# Side-chain swaps in a nanobody against a SnoaL-like protein

The target was a SnoaL-like domain-containing protein from Pseudomonadota.

Target sequence: MSETVLSLYYDAFNRGDATAMLDLLTDDVVHEPSQGEPRHGKAAFAAFLDHMNRCYRERVIDPVFLTSADGARAAAEFHLEGEYLQTDNDLPPANGQRYRLRVGAFFEIVDGRIARVSNHYNLADWLRQVSGAA

Starting nanobody, numbered sequentially along the chain: EVQLVESGGGVVQPGGSLRLSCAASGFTVSDQAMYWYRQAAGIERELIASIFTDGSTWYVKSVKGRFTISRDNSENTMYLQMNSLRAEDTGLYYCATYEVLNRFLPDHEHWGQGTLVTVSS

Predicted complex (target, then binder):
Amino acid sequence: MSETVLSLYYDAFNRGDATAMLDLLTDDVVHEPSQGEPRHGKAAFAAFLDHMNRCYRERVIDPVFLTSADGARAAAEFHLEGEYLQTDNDLPPANGQRYRLRVGAFFEIVDGRIARVSNHYNLADWLRQVSGAA
Amino acid sequence: EVQLVESGGGVVQPGGSLRLSCAASGFTVSDQAMYWYRQAAGIERELIASIFTDGSTWYVKSVKGRFTISRDNSENTMYLQMNSLRAEDTGLYYCATYEVLNRFLPDHEHWGQGTLVTVSS
């Protein structure tokens, strides 16, 4: 069950289909970014997706999914390829820089829907790739 | 200085229609994703519709096919067209937007005051 919902989630992500992604979440979903504060609820999740789709073009590559025995917890390991298209406010200026990150994500699953997604990646590595040094 | 003001609520019979408006100031309605929530008495607010900056939409299952979210940039206003209304659609309807500062920082929430929709015979 959990592997199926993660497949649908990352397939929707790769299509840019935020509507399909929202259908996979609980109403009170918690989104934990790698840095900063968690976001609560579908609307906050949707606002984050909308912002990311304006500033970035990202694609999940070769995901591997893992689940706990009871299916209540899951994980995904993948590479994220991205392009930095519009300056994300006070972050380094965007100039179409391409980047690639190894990402780990952890999930709570409730009644076949995602109740929490927590993303982890190397922020310093992302900053080096997008800051224009070279 | 972001402000959202809802209007268009009222009393309607089952099967009827209403159009709600959310007039925005302090930002352009096409530059941020916007949302409609509803709240029935004694229940927490429920997200029912979203419109993204690219114009794509999302609806909760209970309203999909009956409600349509849209926006008009010349009026700086978001709309919710509600058709085939049912008694369970009764409640306060709120518009909202979330200002995302960057991919790492907390969002700023902005809410309207709500407009009441009553569906009764």

Every structure and every effect on binding described here was computed, not measured.

## CDR2 and CDR3 against the target's helices

The first design carried T53L in the nanobody's CDR2 loop and was predicted to bind more weakly than the start. Thr53 had hydrogen-bonded to target Asp50 through both backbone and side chain, while resting against target Asp50 and Arg54. Leucine is bulkier and has no hydroxyl, which probably suited this polar spot poorly, although the variant could not be placed reliably. The starting sequence remained the current lead.

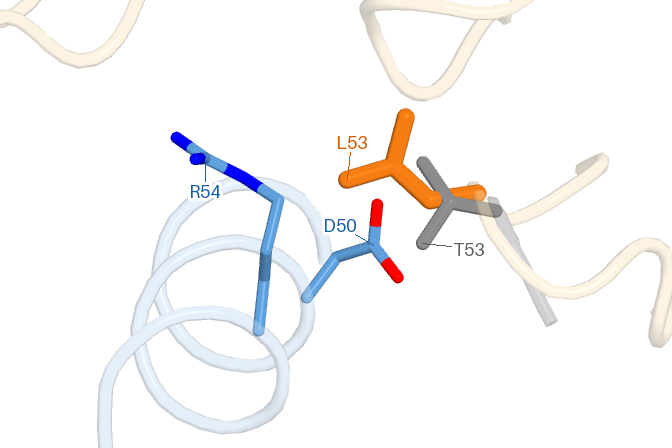
The T53L swap beside target Asp50 and Arg54, with the old side chain in gray, the new one in orange and target residues in blue. Throughout, dashed lines are the polar contacts of just the one model drawn; a bond that most other predictions lack is treated as absent in the text.

With Y98R in CDR3, the modelled interface improved greatly, and this design became the current lead. Arginine lay against target Ala43, Ala44 and Ala47, just as tyrosine had. Elsewhere, binder Arg103 lost its salt bridge to target Glu58, and binder Pro106 lost contact with target Glu37. These changes did not explain the gain.

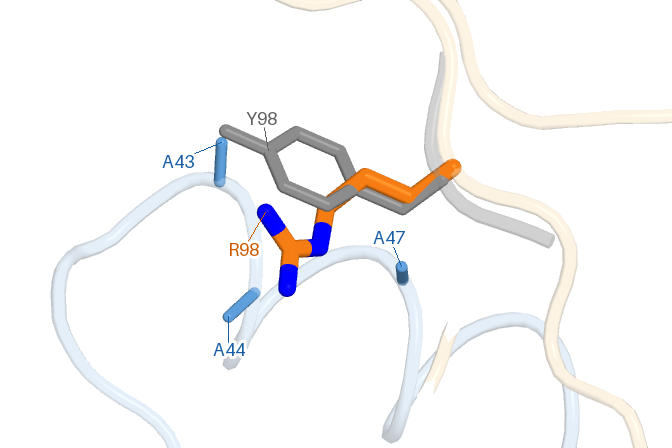
The Y98R swap with target Ala43, Ala44 and Ala47.

F104I, further along CDR3, was predicted to impair binding severely and was dropped. Phe104 had nestled among target Gln35, Leu91, Leu123 and Trp126, whereas the isoleucine variant gave no trustworthy arrangement. A flat aromatic ring may have filled this largely hydrophobic site in a way that a smaller, branched side chain could not.

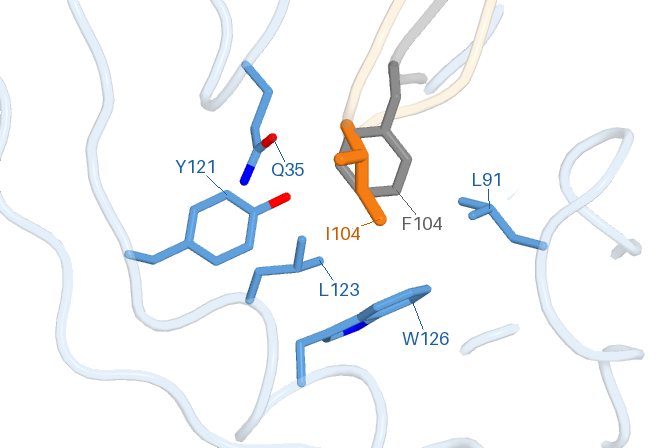
The F104I swap among target Gln35, Leu91, Tyr121, Leu123 and Trp126.

The CDR3 swap D107S was predicted to boost binding and joined Y98R in the current lead. Asp107 had formed a salt bridge with target Arg39, while serine only grazed target Ala44. Binder Arg103 regained its salt bridge to target Glu58, and binder Asn102 lost contact with target Asp88. Giving up the charge may have let the loop settle more favorably.

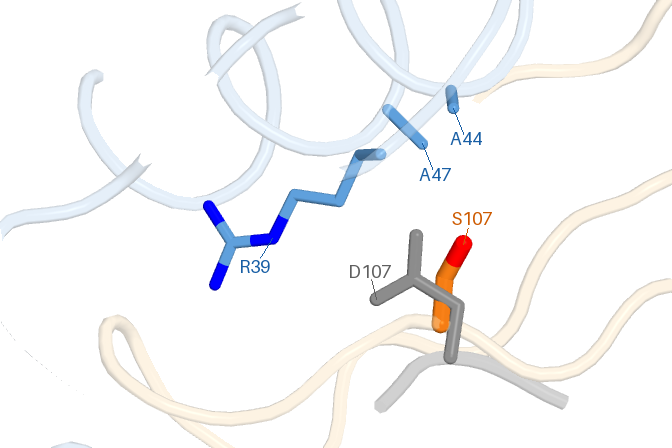
The D107S swap near target Arg39, Ala44 and Ala47.

The modelled interface deteriorated sharply with R98L, so Arg98 stayed. Leucine still touched target Ala43 and Ala44 but no longer reached Ala47, while binder framework residue Tyr37 gained contact with target Ala43. The shorter reach may have contributed, but it could not be the whole explanation for arginine's advantage, since tyrosine had also reached Ala47.

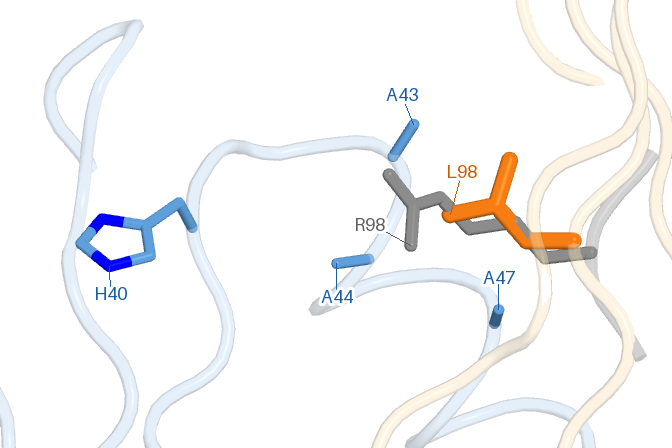
The R98L swap beside target His40, Ala43, Ala44 and Ala47.

A design with V100G in CDR3 was far inferior by the score and was set aside. Val100 had sat against target Ala47 and His51, and with glycine the binding geometry became uncertain. Removing the side chain probably both emptied this space and made the loop more flexible.

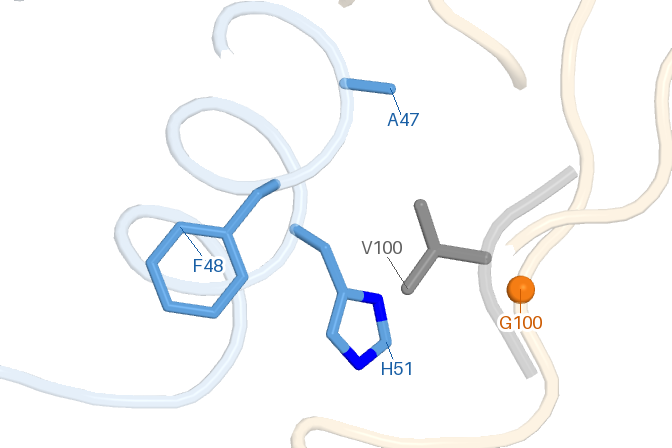
The V100G swap with target Ala47, Phe48 and His51.

Back in CDR2, T53V was predicted to diminish binding greatly, leaving the current lead unchanged. Valine kept the backbone hydrogen bond and packing with target Asp50, but lost the side-chain hydrogen bond and the contact with target Arg54. Valine is close to threonine in shape, so this result, together with T53L, suggested that the hydroxyl mattered.

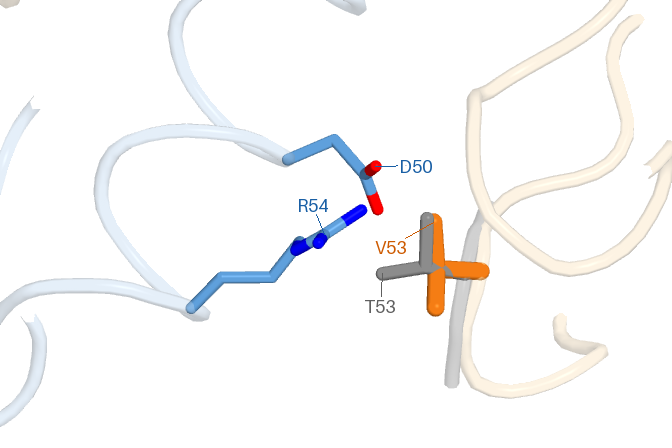
The T53V swap next to target Asp50 and Arg54.

## Along the CDR3 loop

The H108I design was predicted to bind more tightly and became the current lead, retaining Y98R and D107S. Neither histidine nor isoleucine made lasting contact with the target, so the contacts offered no explanation. An indirect effect on the shape of CDR3 was one possibility.

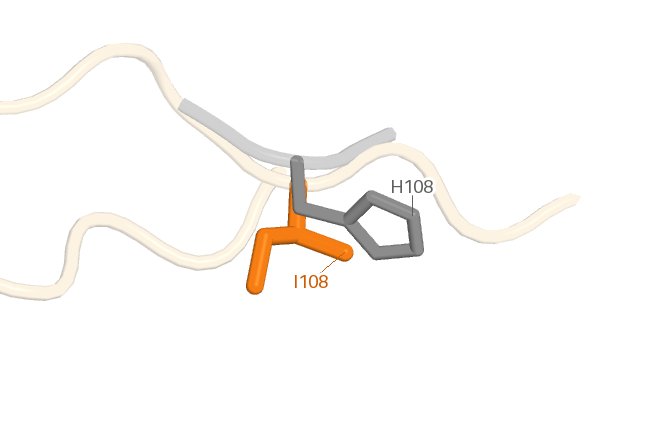
The H108I swap, with no target residue near enough to be drawn.

N102T made the modelled interface deteriorate markedly and was not kept. Asn102 had hydrogen-bonded to target Asp90 and leaned on target Leu91. Threonine merely brushed these and nearby residues, and binder Arg98 lost contact with target Ala47. Although also polar, threonine probably lacked the reach and geometry of the asparagine amide.

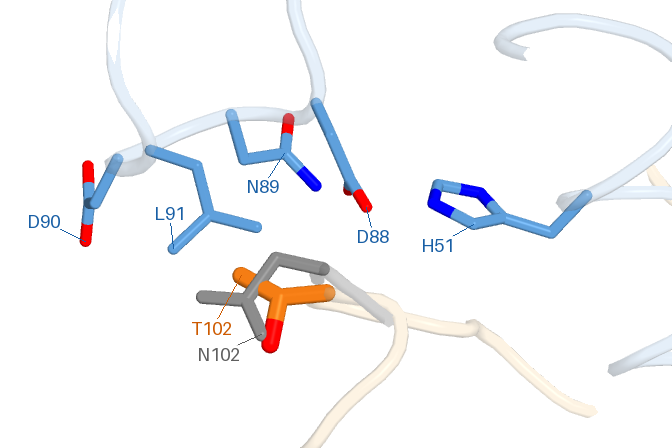
The N102T swap among target His51, Asp88, Asn89, Asp90 and Leu91.

L101V was predicted to impair binding strongly, and Leu101 was retained. Both residues made the same backbone hydrogen bond to target Asn89, which left the loss unexplained by contacts. Valine branches closer to the backbone and may have favored a different loop conformation.

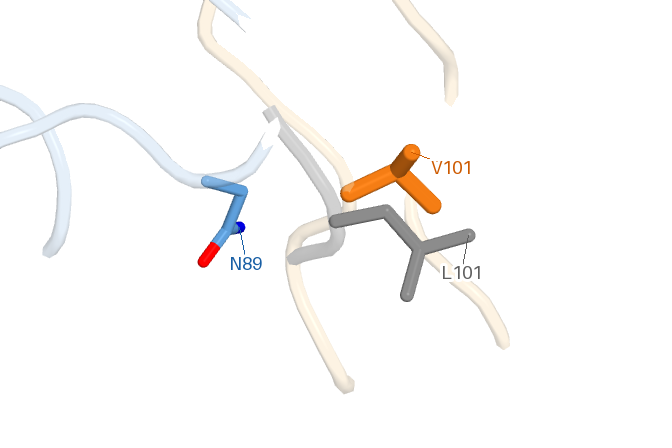
The L101V swap beside target Asn89.

R98Y, a return to the starting residue, was inferior to the current lead by the score and was discarded. Tyrosine covered target Ala43, Ala44 and Ala47 as arginine had, while binder Tyr37 gained contact with target Ala43 and binder Phe104 with target Tyr121. The result agreed with the earlier preference for arginine and showed that added contacts need not make a better design.

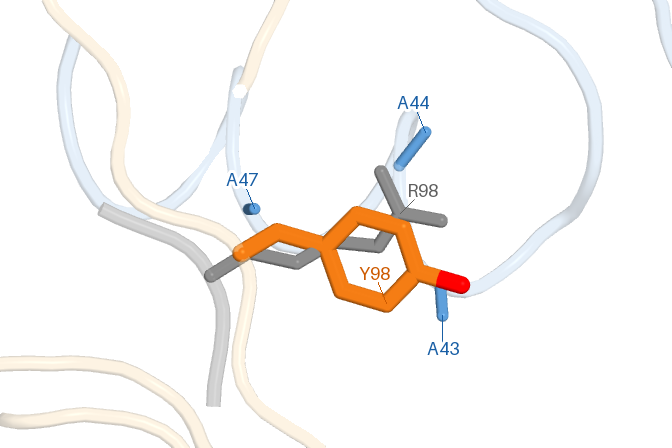
The R98Y swap against target Ala43, Ala44 and Ala47.

With F104H, the nanobody was predicted to bind far more weakly, so Phe104 stayed. In the current lead, phenylalanine touched target Leu91, Leu123 and Trp126, of which histidine kept only Leu91. Read alongside F104I, this suggested that neither a ring nor hydrophobicity was enough alone, and that the site favored a large nonpolar ring.

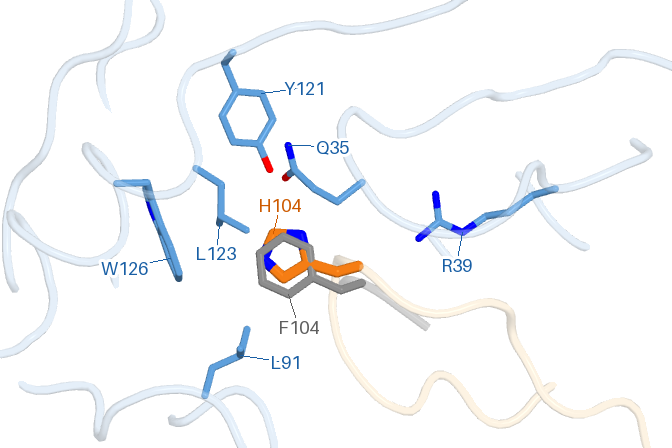
The F104H swap with target residues including Leu91, Tyr121, Leu123 and Trp126.

The V100F design was much inferior by the score and was not carried forward. Phenylalanine preserved valine's contacts with target Ala47 and His51, reached target Phe48, and added a backbone hydrogen bond to target Asn89. Binder Ala33 also gained a backbone hydrogen bond to target Asp50, and binder Tyr35 gained packing against target Ala47. These additions did not account for the loss, but together with V100G the result pointed to a space best suited to a modest side chain.

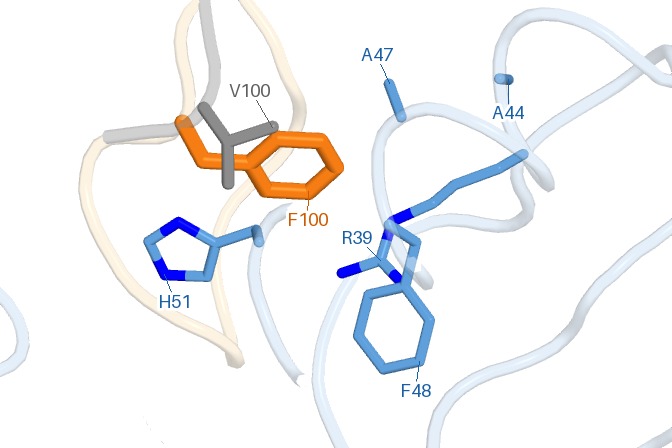
The V100F swap near target Arg39, Ala44, Ala47, Phe48 and His51.

R103Y was predicted to diminish binding severely, and the current lead stood. Arg103 had stretched along target Met52, Tyr56, Leu91 and Trp126, formed a salt bridge with target Glu58, and made backbone hydrogen bonds to target Arg39 and Asp88. No dependable complex emerged with tyrosine. Its rigid, neutral ring presumably could not replace a long, flexible chain with a charged tip.

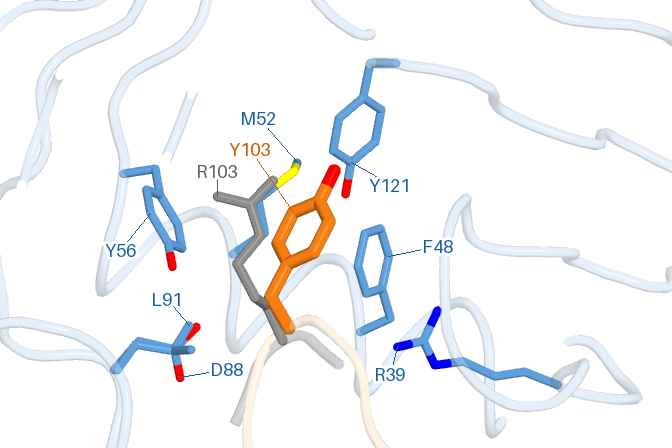
The R103Y swap with target residues including Arg39, Met52, Tyr56, Asp88 and Leu91.

## The CDR2 and CDR1 side of the interface

The modelled interface deteriorated with F52S in CDR2, and the swap was dropped. Phe52 had spanned target Ala18, Leu22, Ala46 and Asp50, whereas serine touched only Asp50. The small polar side chain probably left a hydrophobic patch on the target's helices uncovered.

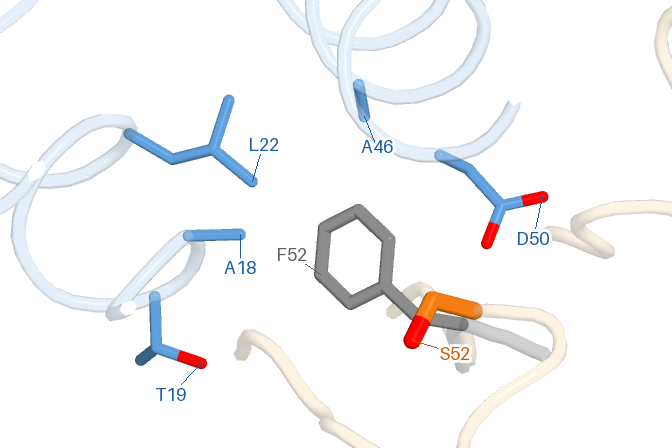
The F52S swap among target Ala18, Thr19, Leu22, Ala46 and Asp50.

The design bearing W58R, also in CDR2, was predicted to bind much more weakly and was rejected. Trp58 had lain against target Thr19, Leu22 and Lys42 and hydrogen-bonded to target Asp23. The arginine variant could not be positioned with confidence. Arginine can pair with aspartate, but it may have lacked the broad surface needed here, and its charge may have been unwelcome beside target Lys42.

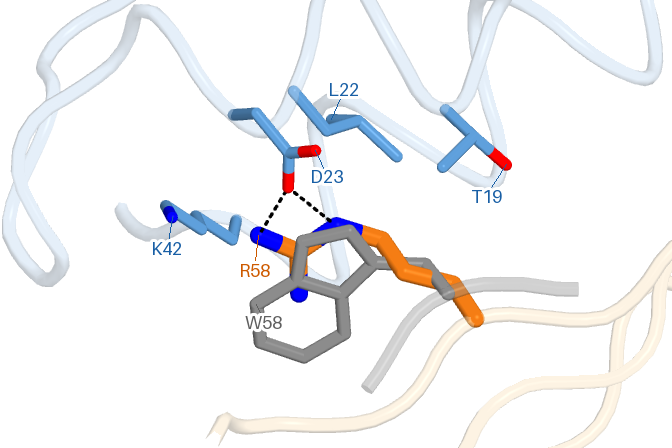
The W58R swap beside target Thr19, Leu22, Asp23 and Lys42.

A33P in CDR1 was superior by the score, and this design became the current lead. Alanine had touched target Asp50, and proline kept that contact while also reaching target Ala47. Its compact ring may have fitted the helix surface more closely while stiffening the binder's backbone.

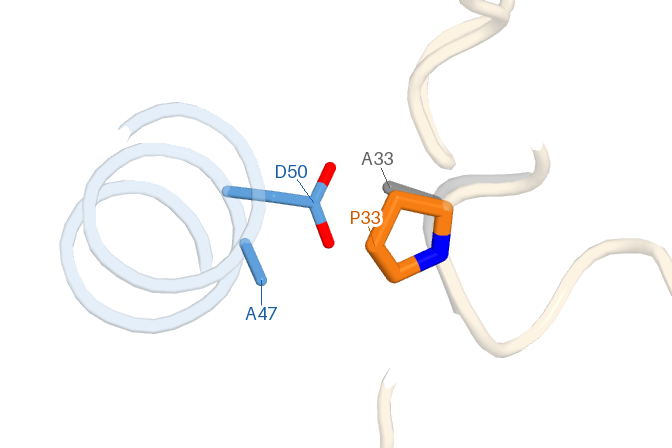
The A33P swap with target Ala47 and Asp50.

## The interface as a whole

The best design combined A33P, Y98R, D107S and H108I. Its interface was modelled with confidence, and it was predicted to bind far more tightly than the starting nanobody.

Final sequence: EVQLVESGGGVVQPGGSLRLSCAASGFTVSDQPMYWYRQAAGIERELIASIFTDGSTWYVKSVKGRFTISRDNSENTMYLQMNSLRAEDTGLYYCATREVLNRFLPSIEHWGQGTLVTVSS

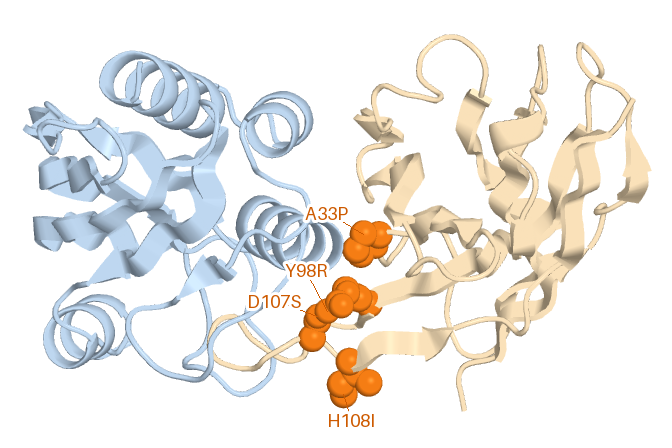
The whole final complex, with the target in pale blue, the binder in pale orange and the side chains changed by A33P, Y98R, D107S and H108I as orange spheres.

The predictions favored large aromatic binder residues over the target's hydrophobic patches: Phe52 and Trp58 around target Leu22, and Phe104 against target Leu91, Leu123 and Trp126. They also favored well-placed hydrogen-bond donors, with binder Thr53 facing target Asp50 and binder Asn102 facing target Asp90. Around target Ala47, the preferred binder residues were a compact Pro33, a long Arg98 and a modestly sized Val100. Elsewhere in CDR3, they favored leucine at 101 and a long, flexible arginine at 103, although its salt bridge to target Glu58 was absent from the final model. Binder Ser107 and Ile108 were preferred despite having little or no target contact.

The swaps to avoid, by these predictions, were those that shrank the aromatics at binder positions 52, 58 and 104, removed the hydroxyl at 53 or the amide at 102, replaced Arg98 or Arg103, or made position 100 much smaller or larger. Even conservative swaps such as T53V and L101V carried a large predicted cost.